# Nanobody designs against a Flavobacteriaceae DUF5655 domain-containing protein

Target sequence: MKPAENYILDQPEPYKSILMHLQILIESTFPEVDLQFKWNIPFYYLEQKPFCYLNPSKKKGYVDVAFWASAHLTKYNEHLISENRKVVKSLRYYKLEDINEEILLTVLKEAHQLKGKGFYKKKD

Starting nanobody: QLQLVESGGGLVQAGGSMRLSCAASGTLIPEFMGWHRQAPGKQRELVAKISGLDSIYDDSVKGRFTISRDNTKNTVYLQMNSLKVEDTAVYYCAALALTGDGDTYWGQGTQVTVSS

Structure prediction before any mutation:
Amino acid sequence: MKPAENYILDQPEPYKSILMHLQILIESTFPEVDLQFKWNIPFYYLEQKPFCYLNPSKKKGYVDVAFWASAHLTKYNEHLISENRKVVKSLRYYKLEDINEEILLTVLKEAHQLKGKGFYKKKD
Amino acid sequence: QLQLVESGGGLVQAGGSMRLSCAASGTLIPEFMGWHRQAPGKQRELVAKISGLDSIYDDSVKGRFTISRDNTKNTVYLQMNSLKVEDTAVYYCAALALTGDGDTYWGQGTQVTVSS
Repeated sequence: MKPAENYILDQPEPYKSILMHLQILIESTFPEVDLQFKWNIPFYYLEQKPFCYLNPSKKKGYVDVAFWASAHLTKYNEHLISENRKVVKSLRYYKLEDINEEILLTVLKEAHQLKGKGFYKKKD
Repeated sequence: QLQLVESGGGLVQAGGSMRLSCAASGTLIPEFMGWHRQAPGKQRELVAKISGLDSIYDDSVKGRFTISRDNTKNTVYLQMNSLKVEDTAVYYCAALALTGDGDTYWGQGTQVTVSS
């Protein structure tokens, strides 16, 4: 069992159920993703480049799906959380029923299409 | 690029305290900053990380170590109290930058030796 999968199964509720559902949706939608475990959280890679990561905050009571392509995302911007982070945008879930699959999959599909464009800019 | 410059480290008696510092410089903006350590014969492991307002610690250091961040200086600190012989390791500052190609950036490492 991959280290990230062990991490997910070891989390207390509601984090475990949220993380498992997110894992199922991401991996079923993008079977080619590579699940890694970095910084003690699950990281998803596409073609050896980072795609998104799953970041639970037990102190604040949520799970974030954070996107590497955050600066380029345009869909469902009103649902993307930045707070005090200069670059990162995330979808945020406090409980399993907060996961809107339409919003999640739409943002994930946009991020998937953007994976190569944010990395080779000439002079922004 | 992102460069990490560590300071602190050295020899300390068990029960003592030590503070590590790590200054980040360069054009990349780190999302995560923190400390990993590697004891002889072991894998490098996360000790503490800071991201936004969250601080996360390995269970072996909770209550003894405190990570903090000065965003105006782009510097992270690790205050290590009640040090134990098993805390002996090379401590590496690390940062994850989301505007780059996604790899963790590492400092040079600093030896912390806790003697009994």

The site centres on the target's Trp39, with Ile41, Phe43, Tyr53 and Trp68 offering further nonpolar surface and polar loops lying alongside. Numbering is sequential along each chain, not an antibody scheme.

All structures and outcomes are predictions from modelled interfaces, not measurements. Each design is built on and compared with the best design so far, and changes carry forward only where stated.

## p.Lys49Trp

Q: Binder Lys49, in CDR2, lies against target Trp39 and hydrogen-bonds to its backbone. What does tryptophan do here?

A: The design ranks far worse, with no reliable binding pose. The rigid ring probably cannot reproduce lysine's hydrogen bond.

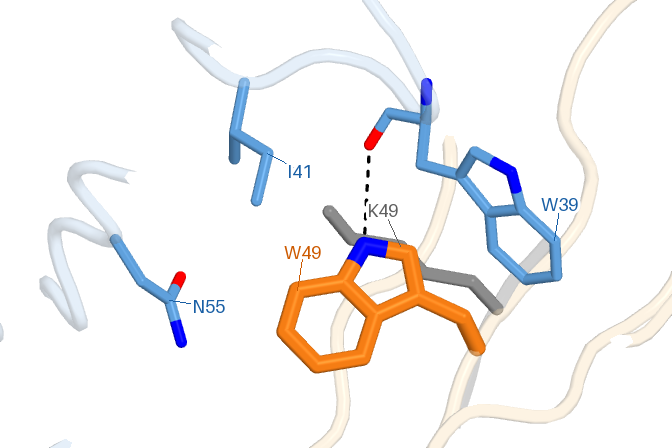
Close-up of p.Lys49Trp, with the old side chain gray, the new one orange, and target Trp39, Ile41 and Asn55 blue. In every panel, a dashed line is a polar contact in that particular model; the text goes by what most predictions agree on, which may be fewer bonds.

## p.Glu31Leu and p.Gly34Ile

Q: In CDR1, Glu31 hydrogen-bonds to target Tyr53 and contacts target Val88, while Gly34 grazes target Trp39. What if they become leucine and isoleucine?

A: Predicted affinity decreases sharply, and no convincing complex forms. A lost hydrogen bond, crowding or both could be responsible.

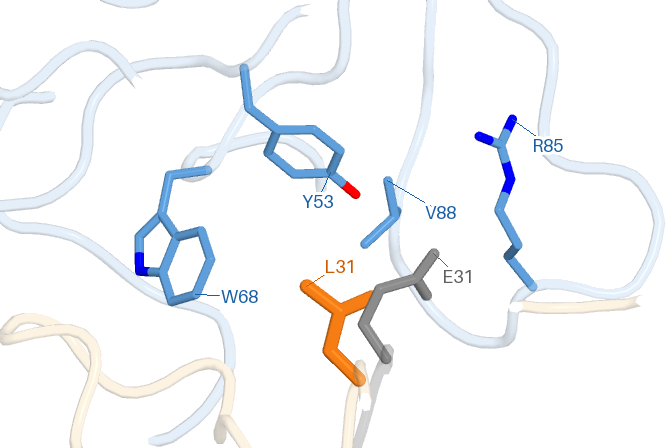
p.Glu31Leu beside target Tyr53, Trp68, Arg85 and Val88.

## p.Gly102Arg

Q: CDR3's Gly102 skims target Tyr45, Pro50 and Trp68. How does arginine fare?

A: Predicted affinity is about unchanged. Arginine hardly engages the target. Binder Leu28 and Asp103 gain contacts while binder Glu31 and Phe32 lose some, perhaps cancelling out.

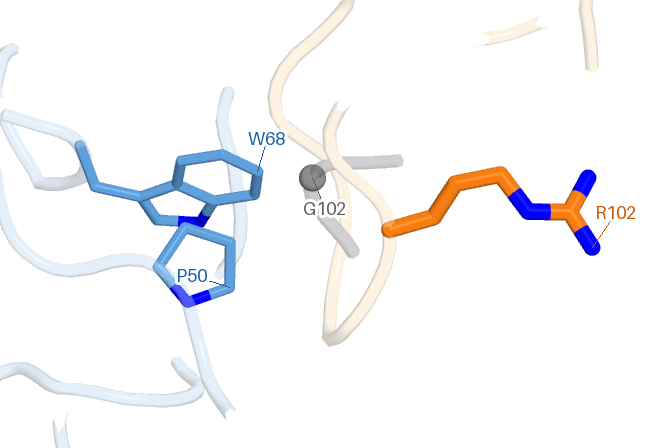
p.Gly102Arg near target Pro50 and Trp68.

## p.Lys49Phe

Q: Can phenylalanine replace binder Lys49 against target Trp39?

A: This design is predicted to bind far worse and has no dependable pose. Phenylalanine cannot donate the hydrogen bond, which may explain the drop.

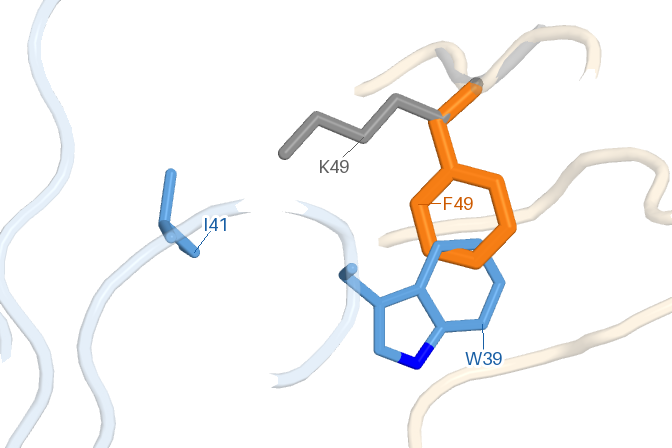
p.Lys49Phe laid onto the earlier design's pose, with target Trp39 and Ile41.

## p.Thr104Ile

Q: Thr104, in CDR3, both touches and hydrogen-bonds to target Trp39. What happens with isoleucine?

A: The change is expected to reduce affinity greatly, leaving the pose uncertain. Isoleucine keeps threonine's branching but lacks its hydroxyl, suggesting that the hydrogen bond matters.

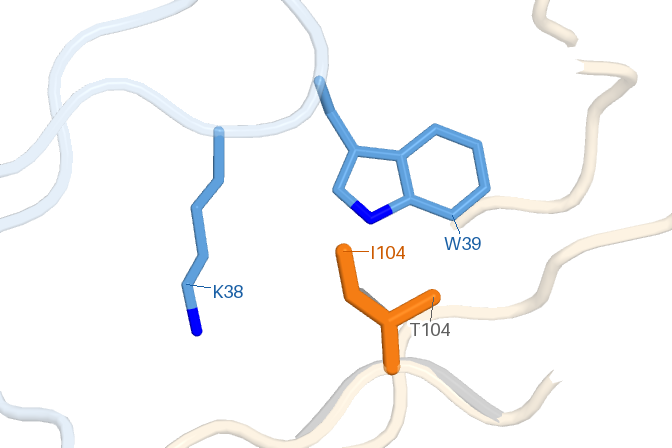
p.Thr104Ile overlaid on the earlier pose, with target Lys38 and Trp39.

## p.Gly34Tyr and p.Gly102Leu

Q: Binder Gly34 just reaches target Trp39, and binder Gly102 brushes target Tyr45, Pro50 and Trp68. What do tyrosine and leucine bring?

A: Together they rank far worse, without a trustworthy pose. Tyrosine may crowd target Trp39, though neither change is tested alone.

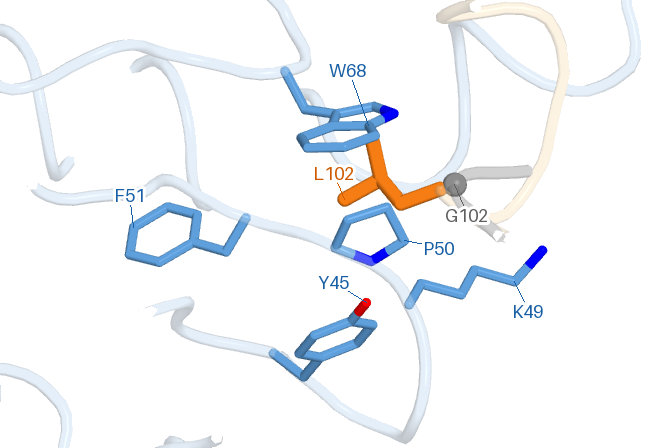
p.Gly102Leu placed on the earlier pose, near target Tyr45, Pro50 and Trp68.

## p.Gly34Met

Q: What if only binder Gly34, at the edge of target Trp39, changes to methionine?

A: This is predicted to be very harmful, and no clear pose emerges. Glycine probably leaves room that the target's ring needs.

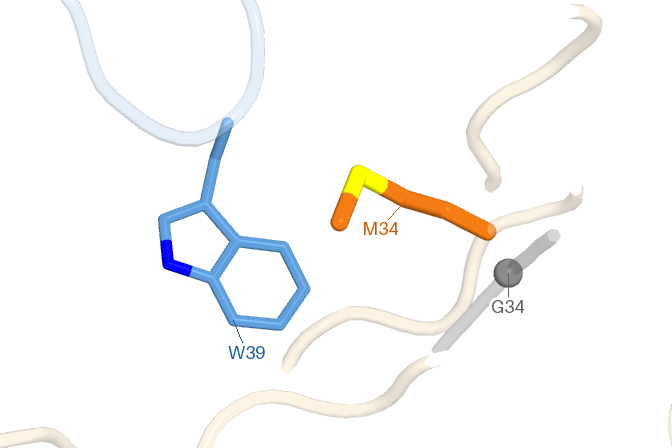
p.Gly34Met next to target Trp39.

## p.Phe32Val

Q: CDR1's Phe32 nestles among target Trp39, Ile41, Phe43 and Tyr53. How does valine compare?

A: Predicted affinity decreases steeply, and the binder cannot be placed reliably. Valine is likely too short to fill this hydrophobic patch.

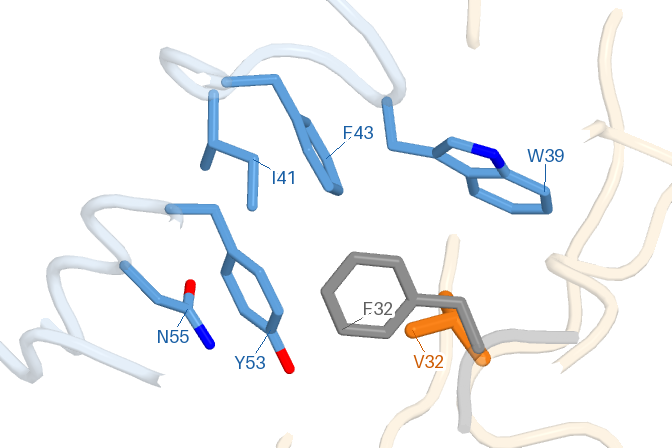
p.Phe32Val among target Trp39, Ile41, Phe43 and Tyr53.

## p.Lys49Ser

Q: Binder Lys49 reaches the backbone of target Trp39. Does small, polar serine suit the position?

A: It ranks far worse, with no settled pose. Serine can donate a hydrogen bond but presumably lacks the reach.

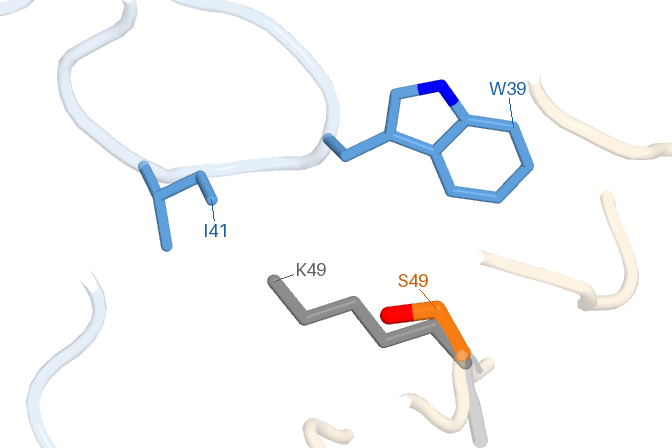
p.Lys49Ser with target Trp39 and Ile41.

## p.Asp101Tyr

Q: Asp101, in CDR3, makes only glancing contact with the target's Lys49 and Pro50. What does tyrosine do?

A: It is expected to enhance affinity and is carried forward. Tyr101 rests against target Lys49, and binder Ile29 gains contact with target Tyr120. The ring plausibly suits the lysine's hydrocarbon stem.

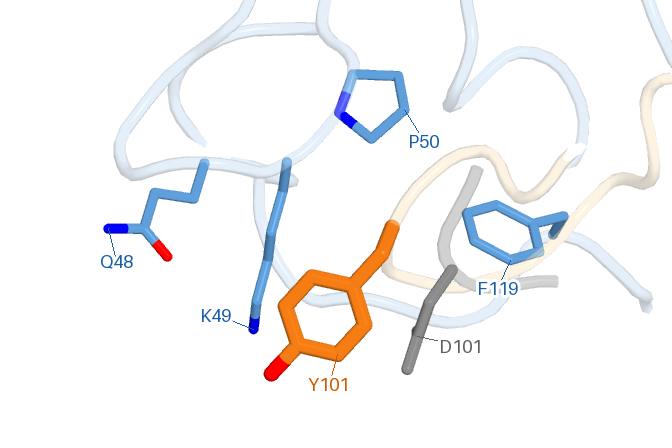
p.Asp101Tyr beside target Gln48, Lys49, Pro50 and Phe119.

## p.Thr99Ile

Q: The backbone of CDR3's Thr99 hydrogen-bonds to target Trp68. How does isoleucine fare here?

A: The design is predicted to bind far worse. That bond disappears, and binder Ile29 and Leu53 lose contacts, although binder Tyr101 gains a backbone hydrogen bond to target Tyr45. Threonine may help hold the loop in shape.

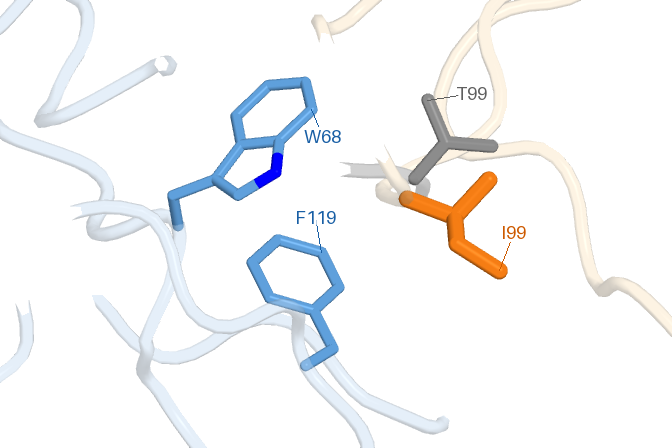
p.Thr99Ile near target Trp68 and Phe119.

## p.Thr104Leu

Q: Binder Thr104 hydrogen-bonds to target Trp39 and sits against it. What about leucine?

A: Leucine is predicted to be very harmful, giving no credible pose. As with isoleucine, the missing hydroxyl or the extra bulk is the likely cause.

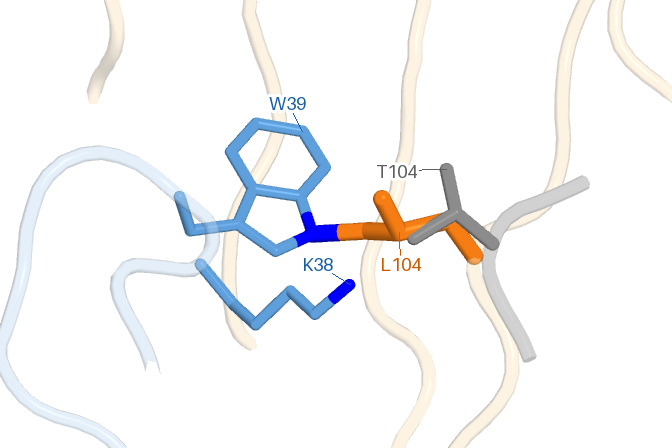
p.Thr104Leu with target Lys38 and Trp39.

## p.Leu53Val

Q: CDR2's Leu53 contacts target Glu83 and Asn84, and its backbone hydrogen-bonds to target Lys60. What follows from shortening it to valine?

A: Predicted affinity increases, making this the best design so far. Val53 keeps the bond and lies against target Glu83 and Arg85, while binder Gly52 gains a backbone-to-backbone hydrogen bond with target Asn84. The smaller side chain may let the loops draw closer.

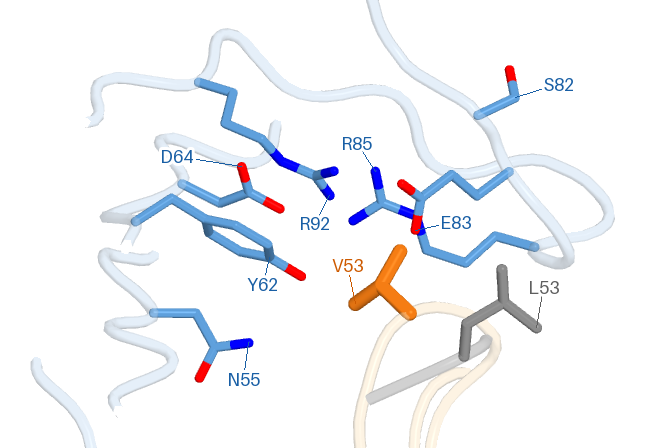
p.Leu53Val among target Tyr62, Glu83 and Arg85.

## p.Glu31Asp

Q: Binder Glu31 hydrogen-bonds to target Tyr53 and leans on both that ring and target Val88. How does the shorter aspartate compare?

A: It ranks worse. The hydrogen bond and the Val88 contact survive, but packing against the ring is lost, as is binder Tyr101's against target Lys49. Glutamate's length seems to count as well as its charge.

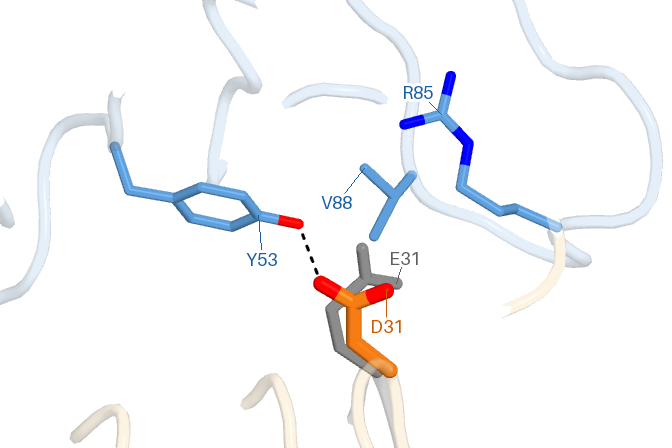
p.Glu31Asp beside target Tyr53, Arg85 and Val88.

## p.Ile29Leu

Q: Ile29, in CDR1, touches target Lys86 and Tyr120. What does its isomer leucine do?

A: The change is predicted to be harmless but brings no gain, so isoleucine stays. Leu29 retains only the contact with target Lys86, suggesting some tolerance here.

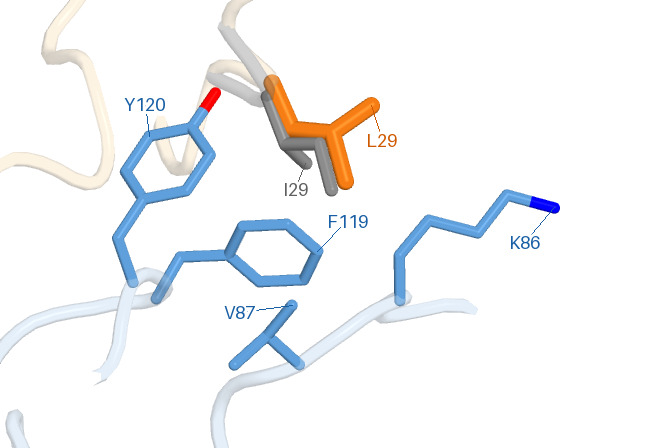
p.Ile29Leu near target Lys86, Val87, Phe119 and Tyr120.

## p.Tyr57Leu and p.Gly100Asn

Q: CDR2's Tyr57 has no lasting target contact, and CDR3's Gly100 grazes target Lys49, Pro50 and Gly116. What if they become leucine and asparagine?

A: The pair is predicted to be helpful, and both are kept. Leu57 still makes no regular contact, and Asn100 adds only a light touch on target Phe119. Elsewhere, target Lys59 gains a salt bridge with binder Asp54 and hydrogen bonds with binder Ser55. The benefit may be indirect and cannot be assigned to either change.

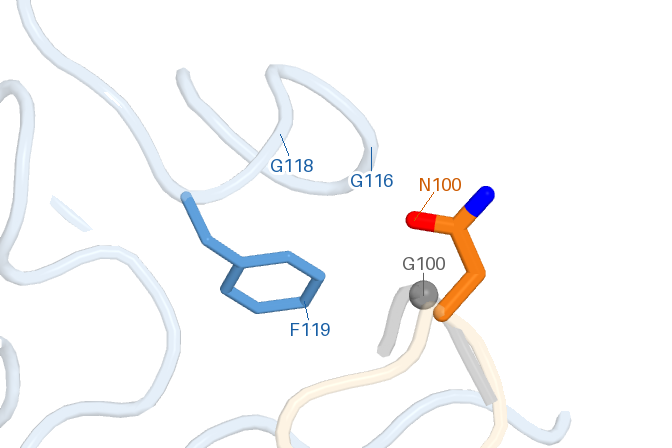
p.Gly100Asn with target Gly116, Gly118 and Phe119.

## p.Lys49Met and p.Ser55Tyr

Q: In CDR2, Lys49 hydrogen-bonds to the backbone of target Trp39, and Ser55 to target Lys59. How do methionine and tyrosine fare in their places?

A: They are expected to reduce affinity greatly, and the pose is unresolved. Methionine lacks lysine's amine, and tyrosine may be too large for serine's spot, so either could contribute.

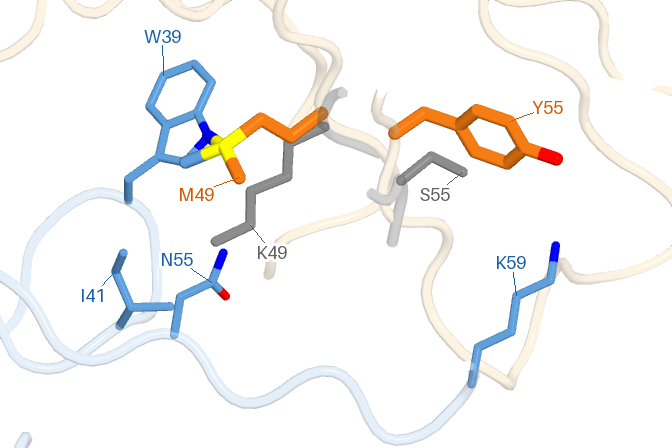
p.Lys49Met and p.Ser55Tyr with target Trp39, Ile41, Asn55 and Lys59.

## p.Val53Trp

Q: Binder Val53 contacts target Glu83 and Arg85, with backbone hydrogen bonds to target Lys60 and Tyr62. What happens with tryptophan?

A: The design is predicted to bind worse. Trp53 gains a backbone bond with target Glu83 but loses the one to target Tyr62. Binder Gly52 and Ser55 lose their backbone bonds, and binder Asp54 its salt bridge. The bulky ring probably displaces CDR2.

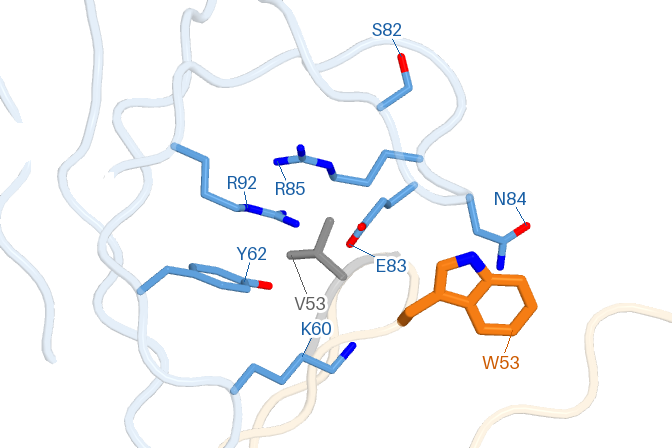
p.Val53Trp among target Lys60, Tyr62, Glu83, Asn84 and Arg85.

## p.Tyr101Gly

Q: Binder Tyr101 rests on target Lys49. What if glycine replaces it?

A: The design ranks about the same, and tyrosine stays. Gly101 only skims target Tyr45, Gln48 and Pro50, so the contacts do not explain the tie. The earlier gain here may owe more to removing aspartate than to adding a ring.

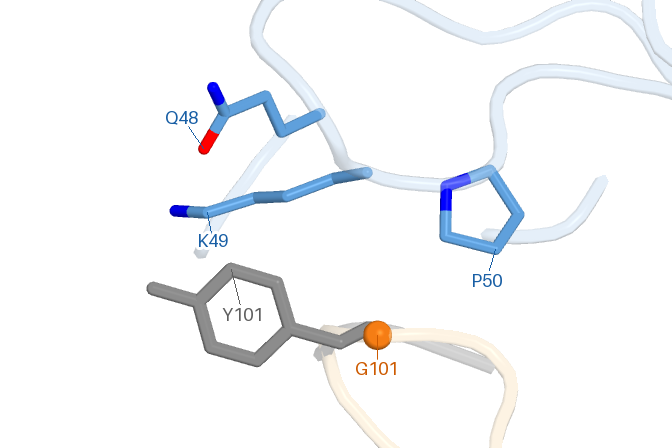
p.Tyr101Gly beside target Gln48, Lys49 and Pro50.

## p.Leu53Val, p.Tyr57Leu, p.Gly100Asn and p.Asp101Tyr together

The best design overall carries these four changes. It ranks far better than the start, and its interface is predicted with confidence.

Final sequence: QLQLVESGGGLVQAGGSMRLSCAASGTLIPEFMGWHRQAPGKQRELVAKISGVDSILDDSVKGRFTISRDNTKNTVYLQMNSLKVEDTAVYYCAALALTNYGDTYWGQGTQVTVSS

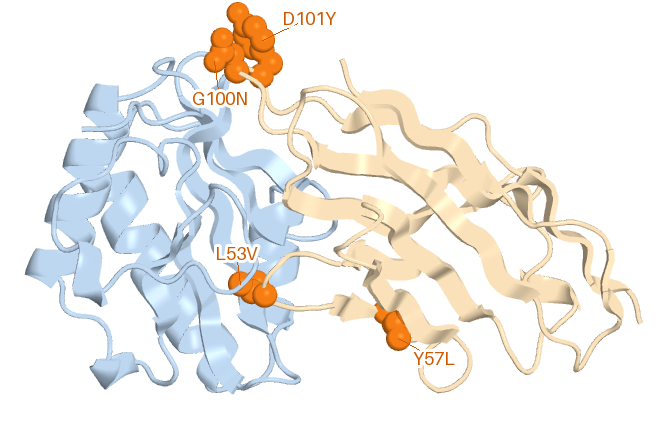
The final complex, with the target pale blue, the binder pale orange and side chains that differ from the start as orange spheres.

## What this target wants from a binder

The predictions favor a close fit around target Trp39, supplied by binder Phe32, His36, Leu46, Lys49, Ala94, Leu96 and Thr104. Within that binder pocket they prefer an aromatic ring at 32, a long hydrogen-bond donor at 49, a small hydroxyl-bearing side chain at 104, and the space left by glycine at 34.

Around this core, they favor binder Glu31 against target Tyr53, binder Thr99 beside target Trp68, and compact binder Val53, with CDR2 hydrogen-bonding to target Lys59, Lys60 and Asn84. Binder positions 29, 101 and 102 look more tolerant, although aspartate is disfavored at 101.

The changes to avoid in the binder, by these predictions, are added bulk at 34 or 53, shorter side chains at 31, 32 or 49, and hydrophobic replacements at 49, 99 or 104.